A glutamate stood out in the site on the target, Chlamydia large ribosomal subunit protein uL24, because it met the starting nanobody through both its side chain and its backbone.

Target sequence: MKRRICVGDTVYILAGNDKGKQGKVLSYLKQQNKVVVEGINVRTKNIKRTQENPKGKRISIEAPIHISNVCLSINGARAKLSVKNAEKGRELWNTTADGTSSLYRLVKGKKG

Starting nanobody: DVQLVESGGGLVQPGGSLRLSCAASGRISSDYYMGWFRQAPGKEREFIGAIELRHPIRYYALSEKGRFTISRDNSKNTLYLQMNSLRPEDTAVYYCAAFKRIDDFSSKVAYWGQGTLVTVSS

In silico complex, binder last:
């Protein structure tokens, strides 16, 4: 349920150099289907010398990653989400390994 | 016309923490970055880090990785710099800036704040 990822969620990284790590979603780039995850996909870039930065500098970037490479994590575990339709909208429910289900998030319905 | 006003500077002991704020008056285009620079006495101004306004991608100078955190409150049009594990070498005037490109600052810094002094006593 990748389109159910919201800013503030914790996600588990499924692929790439950060596979197996978890992090908080800082931004969701809907047009690109990418997320920025705290501490994840950190890349190094050199900033060239300028009059205002005459020595140059190396920087790190928390670069966006595609949502296909993440899944929701709840309490350190990969989420097992289900959807229930309720009067106030759709509810996302998480089921833990012991079979206990709890409400994770209410998603607004179309009319209200 | 945009004005940037820093606050939160002051005297702090080594190992301490300090949170700087930068309030923006007026609208800054979402195509911009907002970030922090600092200048110690007798030294050149140096980049600390920035955040992209449209999609909050964070950028940090490598020397400051892990100690400093940039965040933004969109509802208050305010940029923050959380500084932890402060050292005497962090003593400087800290400046907020708004600019168009992360990889070429000189011709694209649109707005500078007046600066806030941080002193870390040795």
């Amino acid at each position: 349920m990748k389109r159910r990822i919201c800013v503030g969620d914790t996600v588990y990284i499924l692929a790439g150099n950060d596979k197996g790590k978890q992090g908080k979603v800082l931004s969701y780039l809907k047009q690109q289907n990418k997320v920025v995850v705290e501490g994840i996909n950190v890349r190094t870039k050199n900033i060239k010398r300028t009059q205002e930065n005459p020595k140059g500098k190396r920087i790190s970037i928390e670069a966006p990653i595609h949502i296909s490479n993440v899944c929701l994590s709840i309490n350190g575990a990969r989420a097992k989400l289900s959807v229930k339709n309720a009067e106030k909208g759709r509810e996302l429910w998480n089921t833990t390994a012991d079979g206990t289900s709890s409400l994770y998030r209410l998603v607004k319905g179309k009319k209200g | 016309d945009v004005q940037l006003v820093e606050s939160g500077g002051g005297l702090v002991q080594p190992g301490g923490s300090l949170r700087l704020s930068c309030a923006a008056s007026g609208r800054i285009s979402s195509d911009y970055y907002m970030g922090w620079f600092r200048q110690a006495p007798g030294k050149e101004r140096e980049f600390i880090g920035a955040i992209e306004l449209r999609h909050p991608i964070r950028y940090y100078a490598l020397s400051e990785k892990g100690r400093f955190t940039i965040s933004r409150d969109n509802s208050k049009n305010t940029l923050y710099l959380q500084m932890n594990s402060l050292r005497p070498e962090d003593t400087a005037v800290y400046y907020c800036a708004a600019f168009k490109r992360i990889d070429d600052f000189s011709s694209k810094v649109a707005y500078w704040g007046q600066g806030t002094l941080v002193t870390v006593s040795s």

All structures were computed, and each effect on binding was judged from a model's assessment of the interface, not measured. Numbering is sequential along each chain and follows no antibody scheme. Each variant was built on and compared with the reference, the best design up to that point. Residues belong to the binder unless assigned to the target.

## Variant 1: I57K, S106T

I57K with S106T reduced predicted binding. In the reference, I57 in CDR2 rested on target P64, and S106 in CDR3 on target E52. The variant could not be placed reliably. A charge beside the nonpolar proline may have been unfavorable, but the edits were not separated.

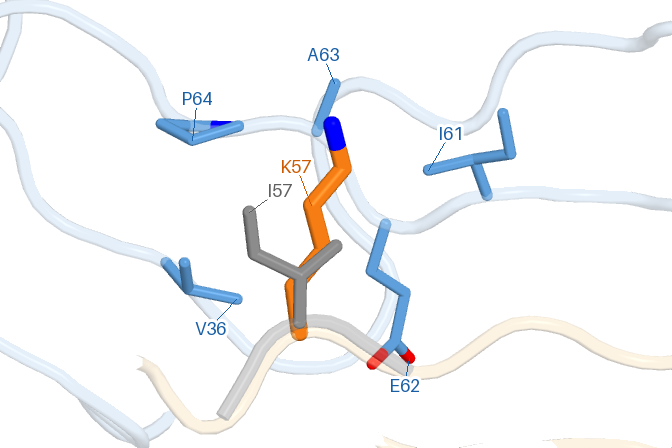
I57K overlaid on the reference pose, with the old side chain gray, the new one orange, and target V36, I61, E62, A63 and P64 blue. Dashes in these pictures mark polar contacts in a single prediction; the description keeps to bonds found in a majority of the models.

## Variant 2: P56Y, S106F

P56Y and S106F improved predicted binding, and this variant became the reference. P56 had leaned on target S27, whereas Y56 only grazed target L26, S27 and V36. The larger F106 reached target N53 as well as E52, and I57 gained target I61. Broader packing may explain the gain.

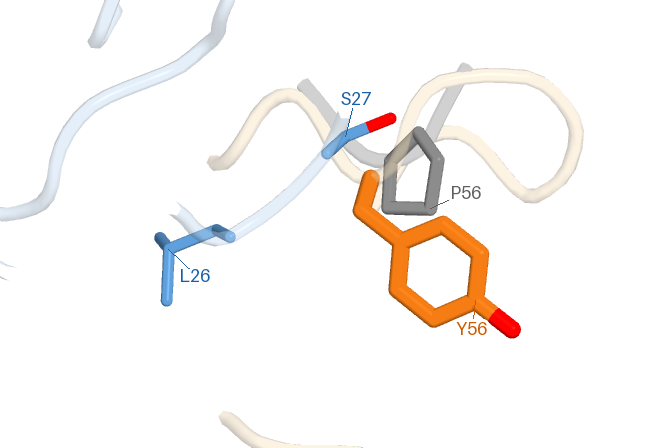
P56Y beside target L26 and S27.

## Variant 3: Y59T

Y59T left predicted binding essentially unchanged and was not kept. Threonine preserved this CDR2 position's contact with target I61 and added target I59, suggesting that a ring was dispensable. Elsewhere, Y56 settled against target L26 while I57 lost target I61.

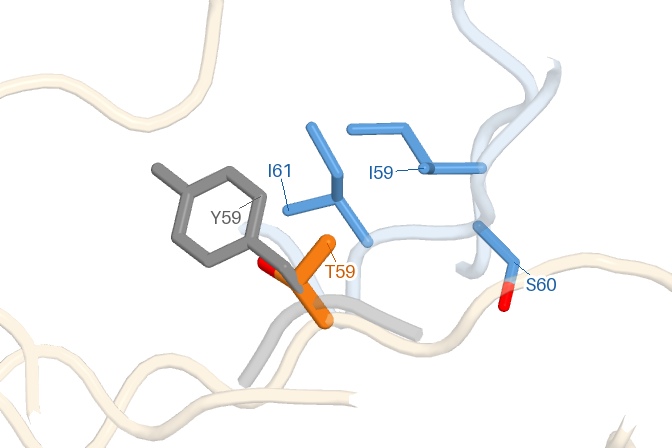
Y59T with target I59, S60 and I61.

## Variant 4: Y56G, F106S

With Y56G and F106S, predicted binding was about the same, so the reference stood. Position 56 stayed at the edge of the interface, while S106 lost target N53 and merely brushed E52. That both rings could go cautions against crediting their bulk for the earlier gain.

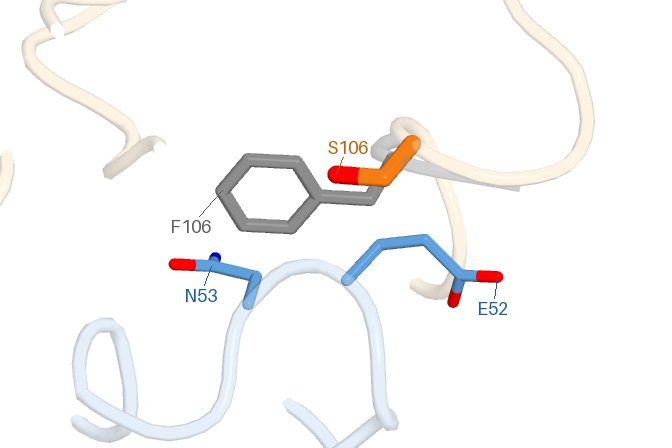
F106S near target E52 and N53.

## Variant 5: R58F

The predicted effect of R58F was strongly negative. R58 in CDR2 had formed salt bridges with target E38 and E62, plus a backbone hydrogen bond with the latter. No dependable binding pose emerged with phenylalanine, probably because a neutral ring cannot complement this acidic patch.

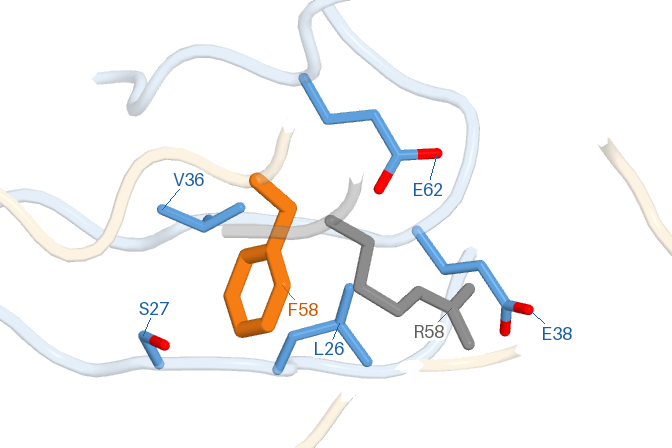
R58F with target L26, S27, V36, E38 and E62.

## Variant 6: R58Y, I102T, F106N

Combining R58Y, I102T and F106N greatly reduced predicted binding. The edits replaced the arginine paired with target E38 and E62, an isoleucine skimming target K45, I47 and I59, and the ring against target E52 and N53. The resulting pose was uncertain, with the lost charge a likely contributor.

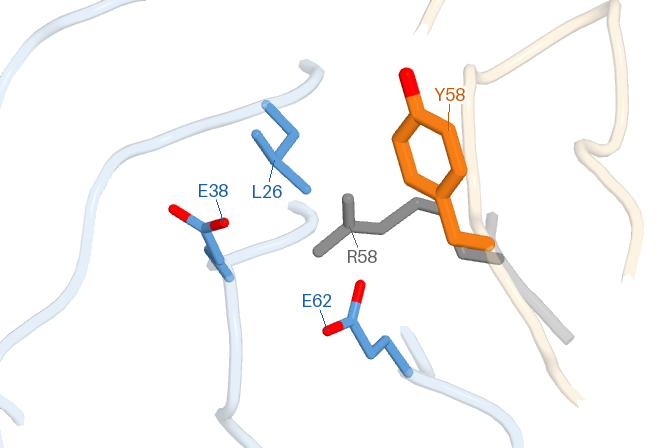
R58Y overlaid on the reference pose, near target L26, E38 and E62.

## Variant 7: D103E

D103E had a positive predicted effect and was carried forward. The CDR3 aspartate had made only marginal contact with target K45 and I47, but glutamate formed a salt bridge with that lysine. Its extra methylene presumably supplied the reach. Y56 also gained packing against target L26, and F106 against target K57.

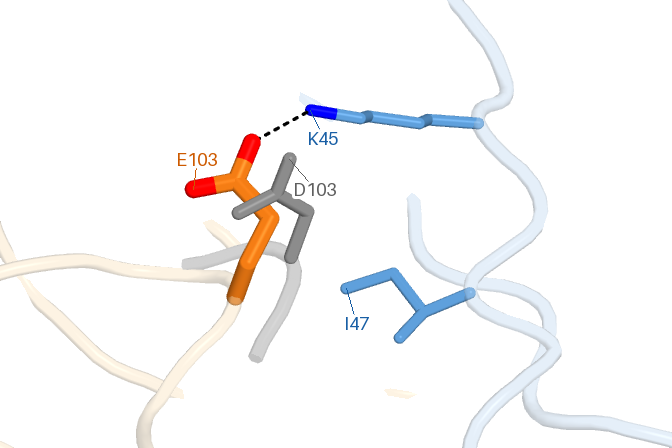
D103E beside target K45 and I47.

## Variant 8: K100R, F105M

K100R with F105M improved predicted binding, and both CDR3 edits were kept. Position 100 had no stable target contact before or after. M105 traded the phenylalanine's packing against target I47 for light contact with target I47 and I59, while I102 closed onto target I59. Flexible methionine may have let the loop settle, although neither edit was isolated.

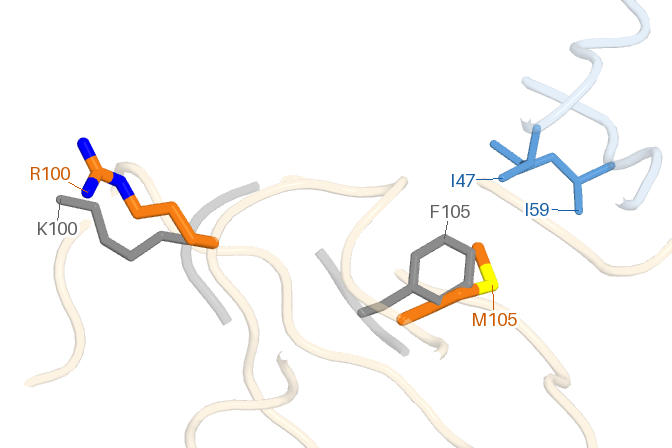
F105M and K100R with target I47 and I59.

## Variant 9: Y33T

Y33T made no appreciable difference to predicted binding, leaving the reference in place. Neither side chain at this CDR1 position engaged the target consistently, although I102 picked up a contact with target K45.

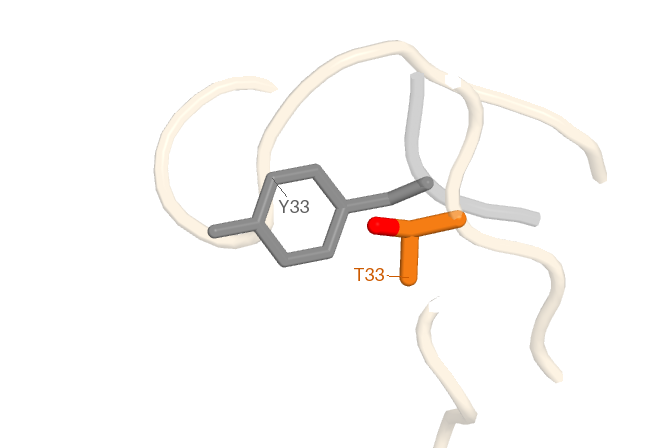
Y33T, with no target residue close enough to be drawn.

## Variant 10: I102R, F106A, S107K

After I102R, F106A and S107K, predicted binding was sharply reduced. I102 had lain against target I47 and I59, whereas arginine put a positive charge near target K45, probably causing repulsion. A106 lost the ring's contacts with target I47, N53 and K57, while K107, like serine, touched target E52. Elsewhere, I57 lost target I61 and Y60 lost a hydrogen bond to target S60, although L62 gained a backbone bond with target R58.

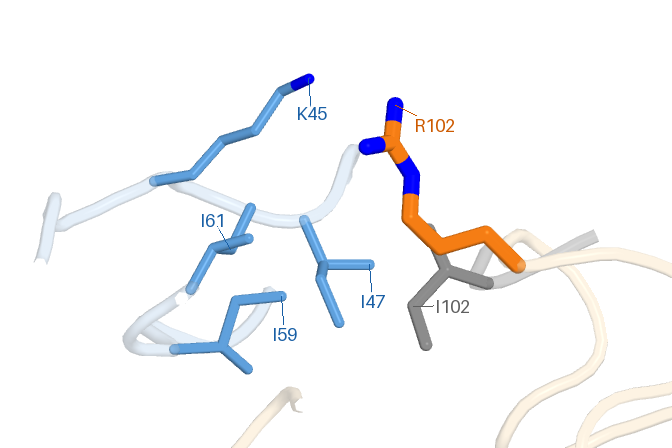
I102R among target K45, I47, I59 and I61.

## Variant 11: Y56G, R58K, F106S

Y56G, R58K and F106S together had a large negative predicted effect. No reliable pose remained to show the new contacts. Y56G and F106S had been tolerated in an earlier background, so suspicion fell on R58K. Lysine keeps the charge but may not span target E38 and E62 as arginine's broad guanidinium group did.

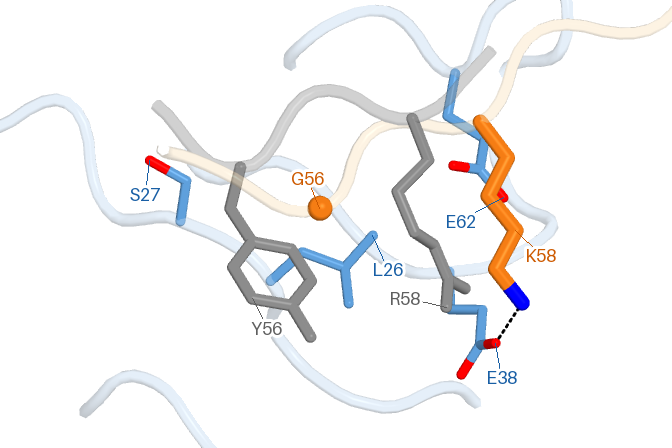
R58K and Y56G with target L26, S27, E38 and E62.

## Variant 12: Y33T, F99G, S107G

The combination of Y33T, F99G and S107G improved predicted binding and became the reference. Positions 33 and 99 made no lasting target contact in either design. G107 touched target E52 more lightly than serine had, while F106 gained target I59. Since Y33T alone had been neutral, the glycines may have helped CDR3 rearrange, but the contacts did not establish a cause.

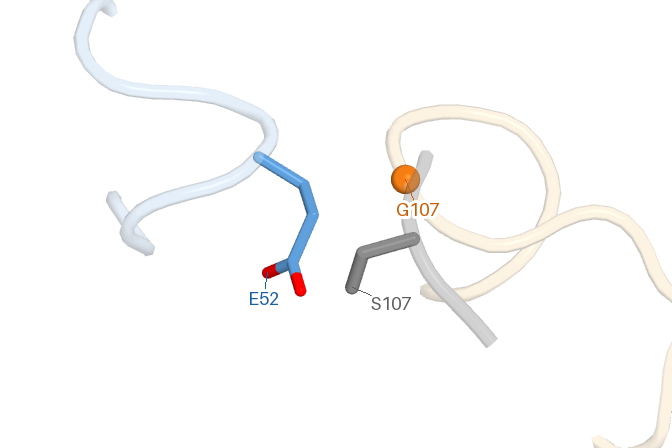
S107G near target E52.

## Variant 13: R54A, R58W

R54A with R58W reduced predicted binding severely. R54 had only grazed target S27, whereas R58 had bridged target E38 and E62. The variant's placement was unresolved, but swapping that arginine for a bulky neutral ring was the likelier cause.

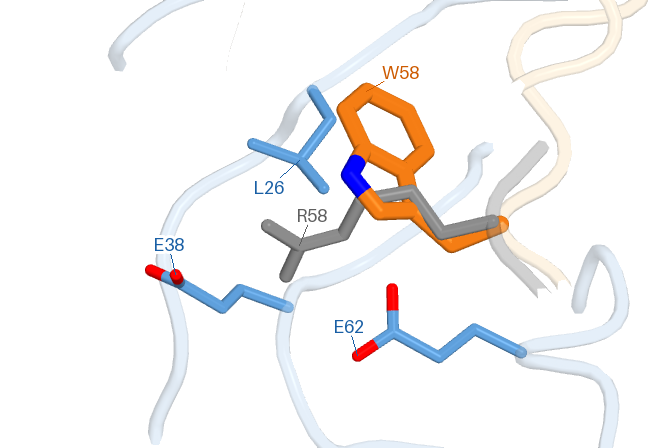
R58W overlaid on the reference pose, near target L26, E38 and E62.

## Variant 14: Y56L, E103L

For Y56L and E103L, the predicted effect was negative. L56 met target L26 more loosely than tyrosine had. L103 still lay against target I47 but could not form the salt bridge with target K45, plausibly the greater loss. Y59 also lost target K45, and I102 lost target I59.

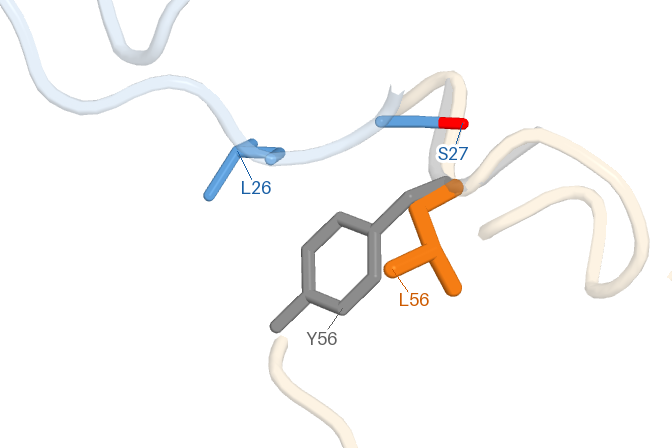
Y56L beside target L26 and S27.

## Variant 15: Y56W, G107N

Y56W and G107N were roughly neutral for predicted binding and were not adopted. Tryptophan took over the tyrosine's contact with target L26. Where glycine had brushed target E52, N107 packed against and hydrogen-bonded to target T50, without evident net benefit.

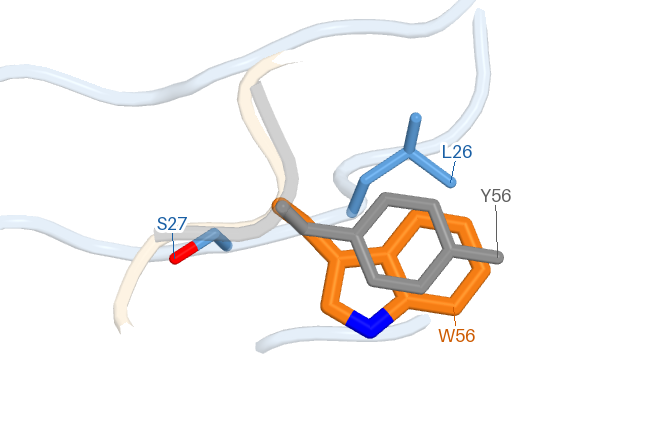
Y56W beside target L26 and S27.

## Variant 16: I57H, G107Y

Pairing I57H with G107Y greatly reduced predicted binding. I57 had nestled against target I61 and P64, and G107 had lain near target E52. With no trustworthy pose for the variant, either histidine's polarity or tyrosine's bulk could have been responsible.

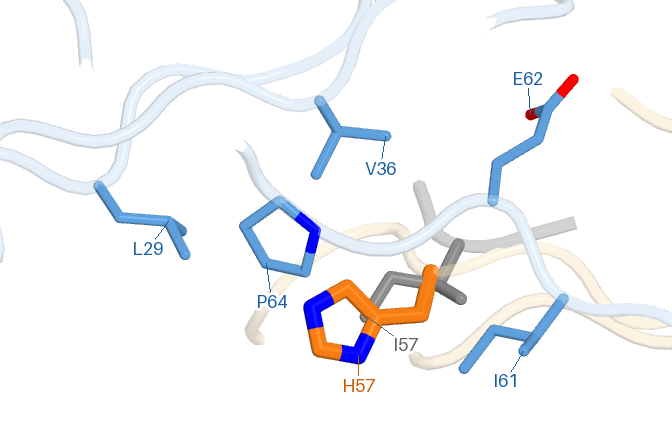
I57H with target L29, V36, I61, E62 and P64.

## Variant 17: Y56M, R58Y

Y56M plus R58Y gave a strongly negative predicted effect. Y58 kept the backbone hydrogen bond with target E62 and touched target V36, but the salt bridges were gone. Position 56 shifted from target L26 to L29, H55 lost target S27 and L29, and I57 lost target I61. Backbone pairing alone was apparently too little to preserve the CDR2 contacts.

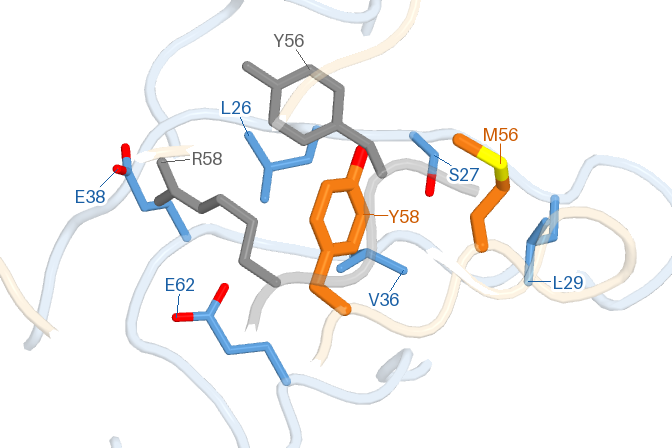
R58Y and Y56M with target L26, S27, L29, V36, E38 and E62.

## Variant 18: I57H, F106I

With I57H and F106I, predicted binding was much reduced. H57 retained target P64 but lost I61, and I106 retained target I47 and K57 but lost N53 and I59. R58 gained target L26, while Y59 lost target K45. Thinner packing in both loops probably contributed.

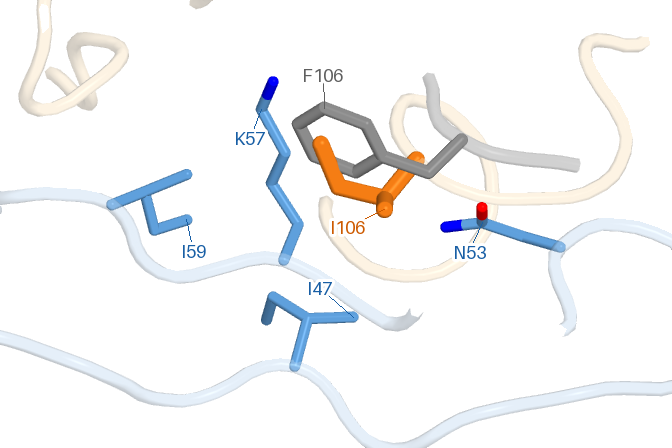
F106I among target I47, N53, K57 and I59.

## Final design

Variant 12 was the best overall, with predicted binding greatly improved over the start. It carried Y33T, P56Y, F99G, K100R, D103E, F105M, S106F and S107G, and its interface was modelled with confidence.

Final sequence: DVQLVESGGGLVQPGGSLRLSCAASGRISSDYTMGWFRQAPGKEREFIGAIELRHYIRYYALSEKGRFTISRDNSKNTLYLQMNSLRPEDTAVYYCAAGRRIEDMFGKVAYWGQGTLVTVSS

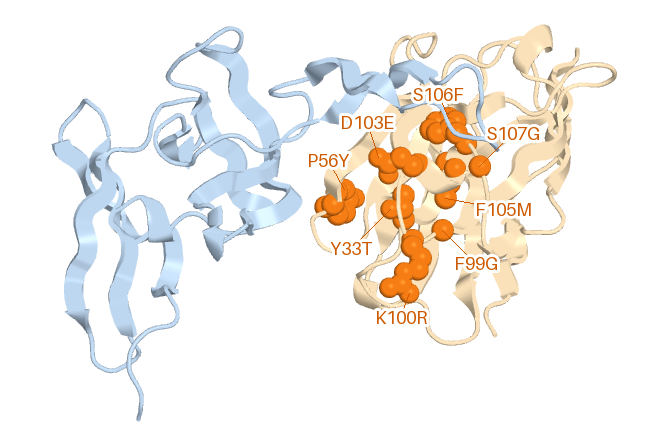
The final complex, with the target pale blue, the binder pale orange, and side chains that differ from the start as orange spheres.

## What the predictions favored

The clearest preference was for arginine at binder position 58, facing target E38 and E62, with the backbones of R58 and Y60 bonded to the target strand at E62 and S60. Beside it, the predictions favored nonpolar I57 against target I61 and P64. In CDR3 they favored glutamate at 103, long enough to reach target K45. The best design also set hydrophobic I102 and F106 against target I59, with the ring extending to target I47, N53 and K57, although neither position was edited alone. Position 56 accepted glycine or tryptophan in combined edits, and position 59 accepted threonine.

The predictions argued against aromatic residues at 58 and, on evidence from combined edits only, against lysine at 58, lysine or histidine at 57, loss of the acid at 103, and a positive charge at 102 beside target K45.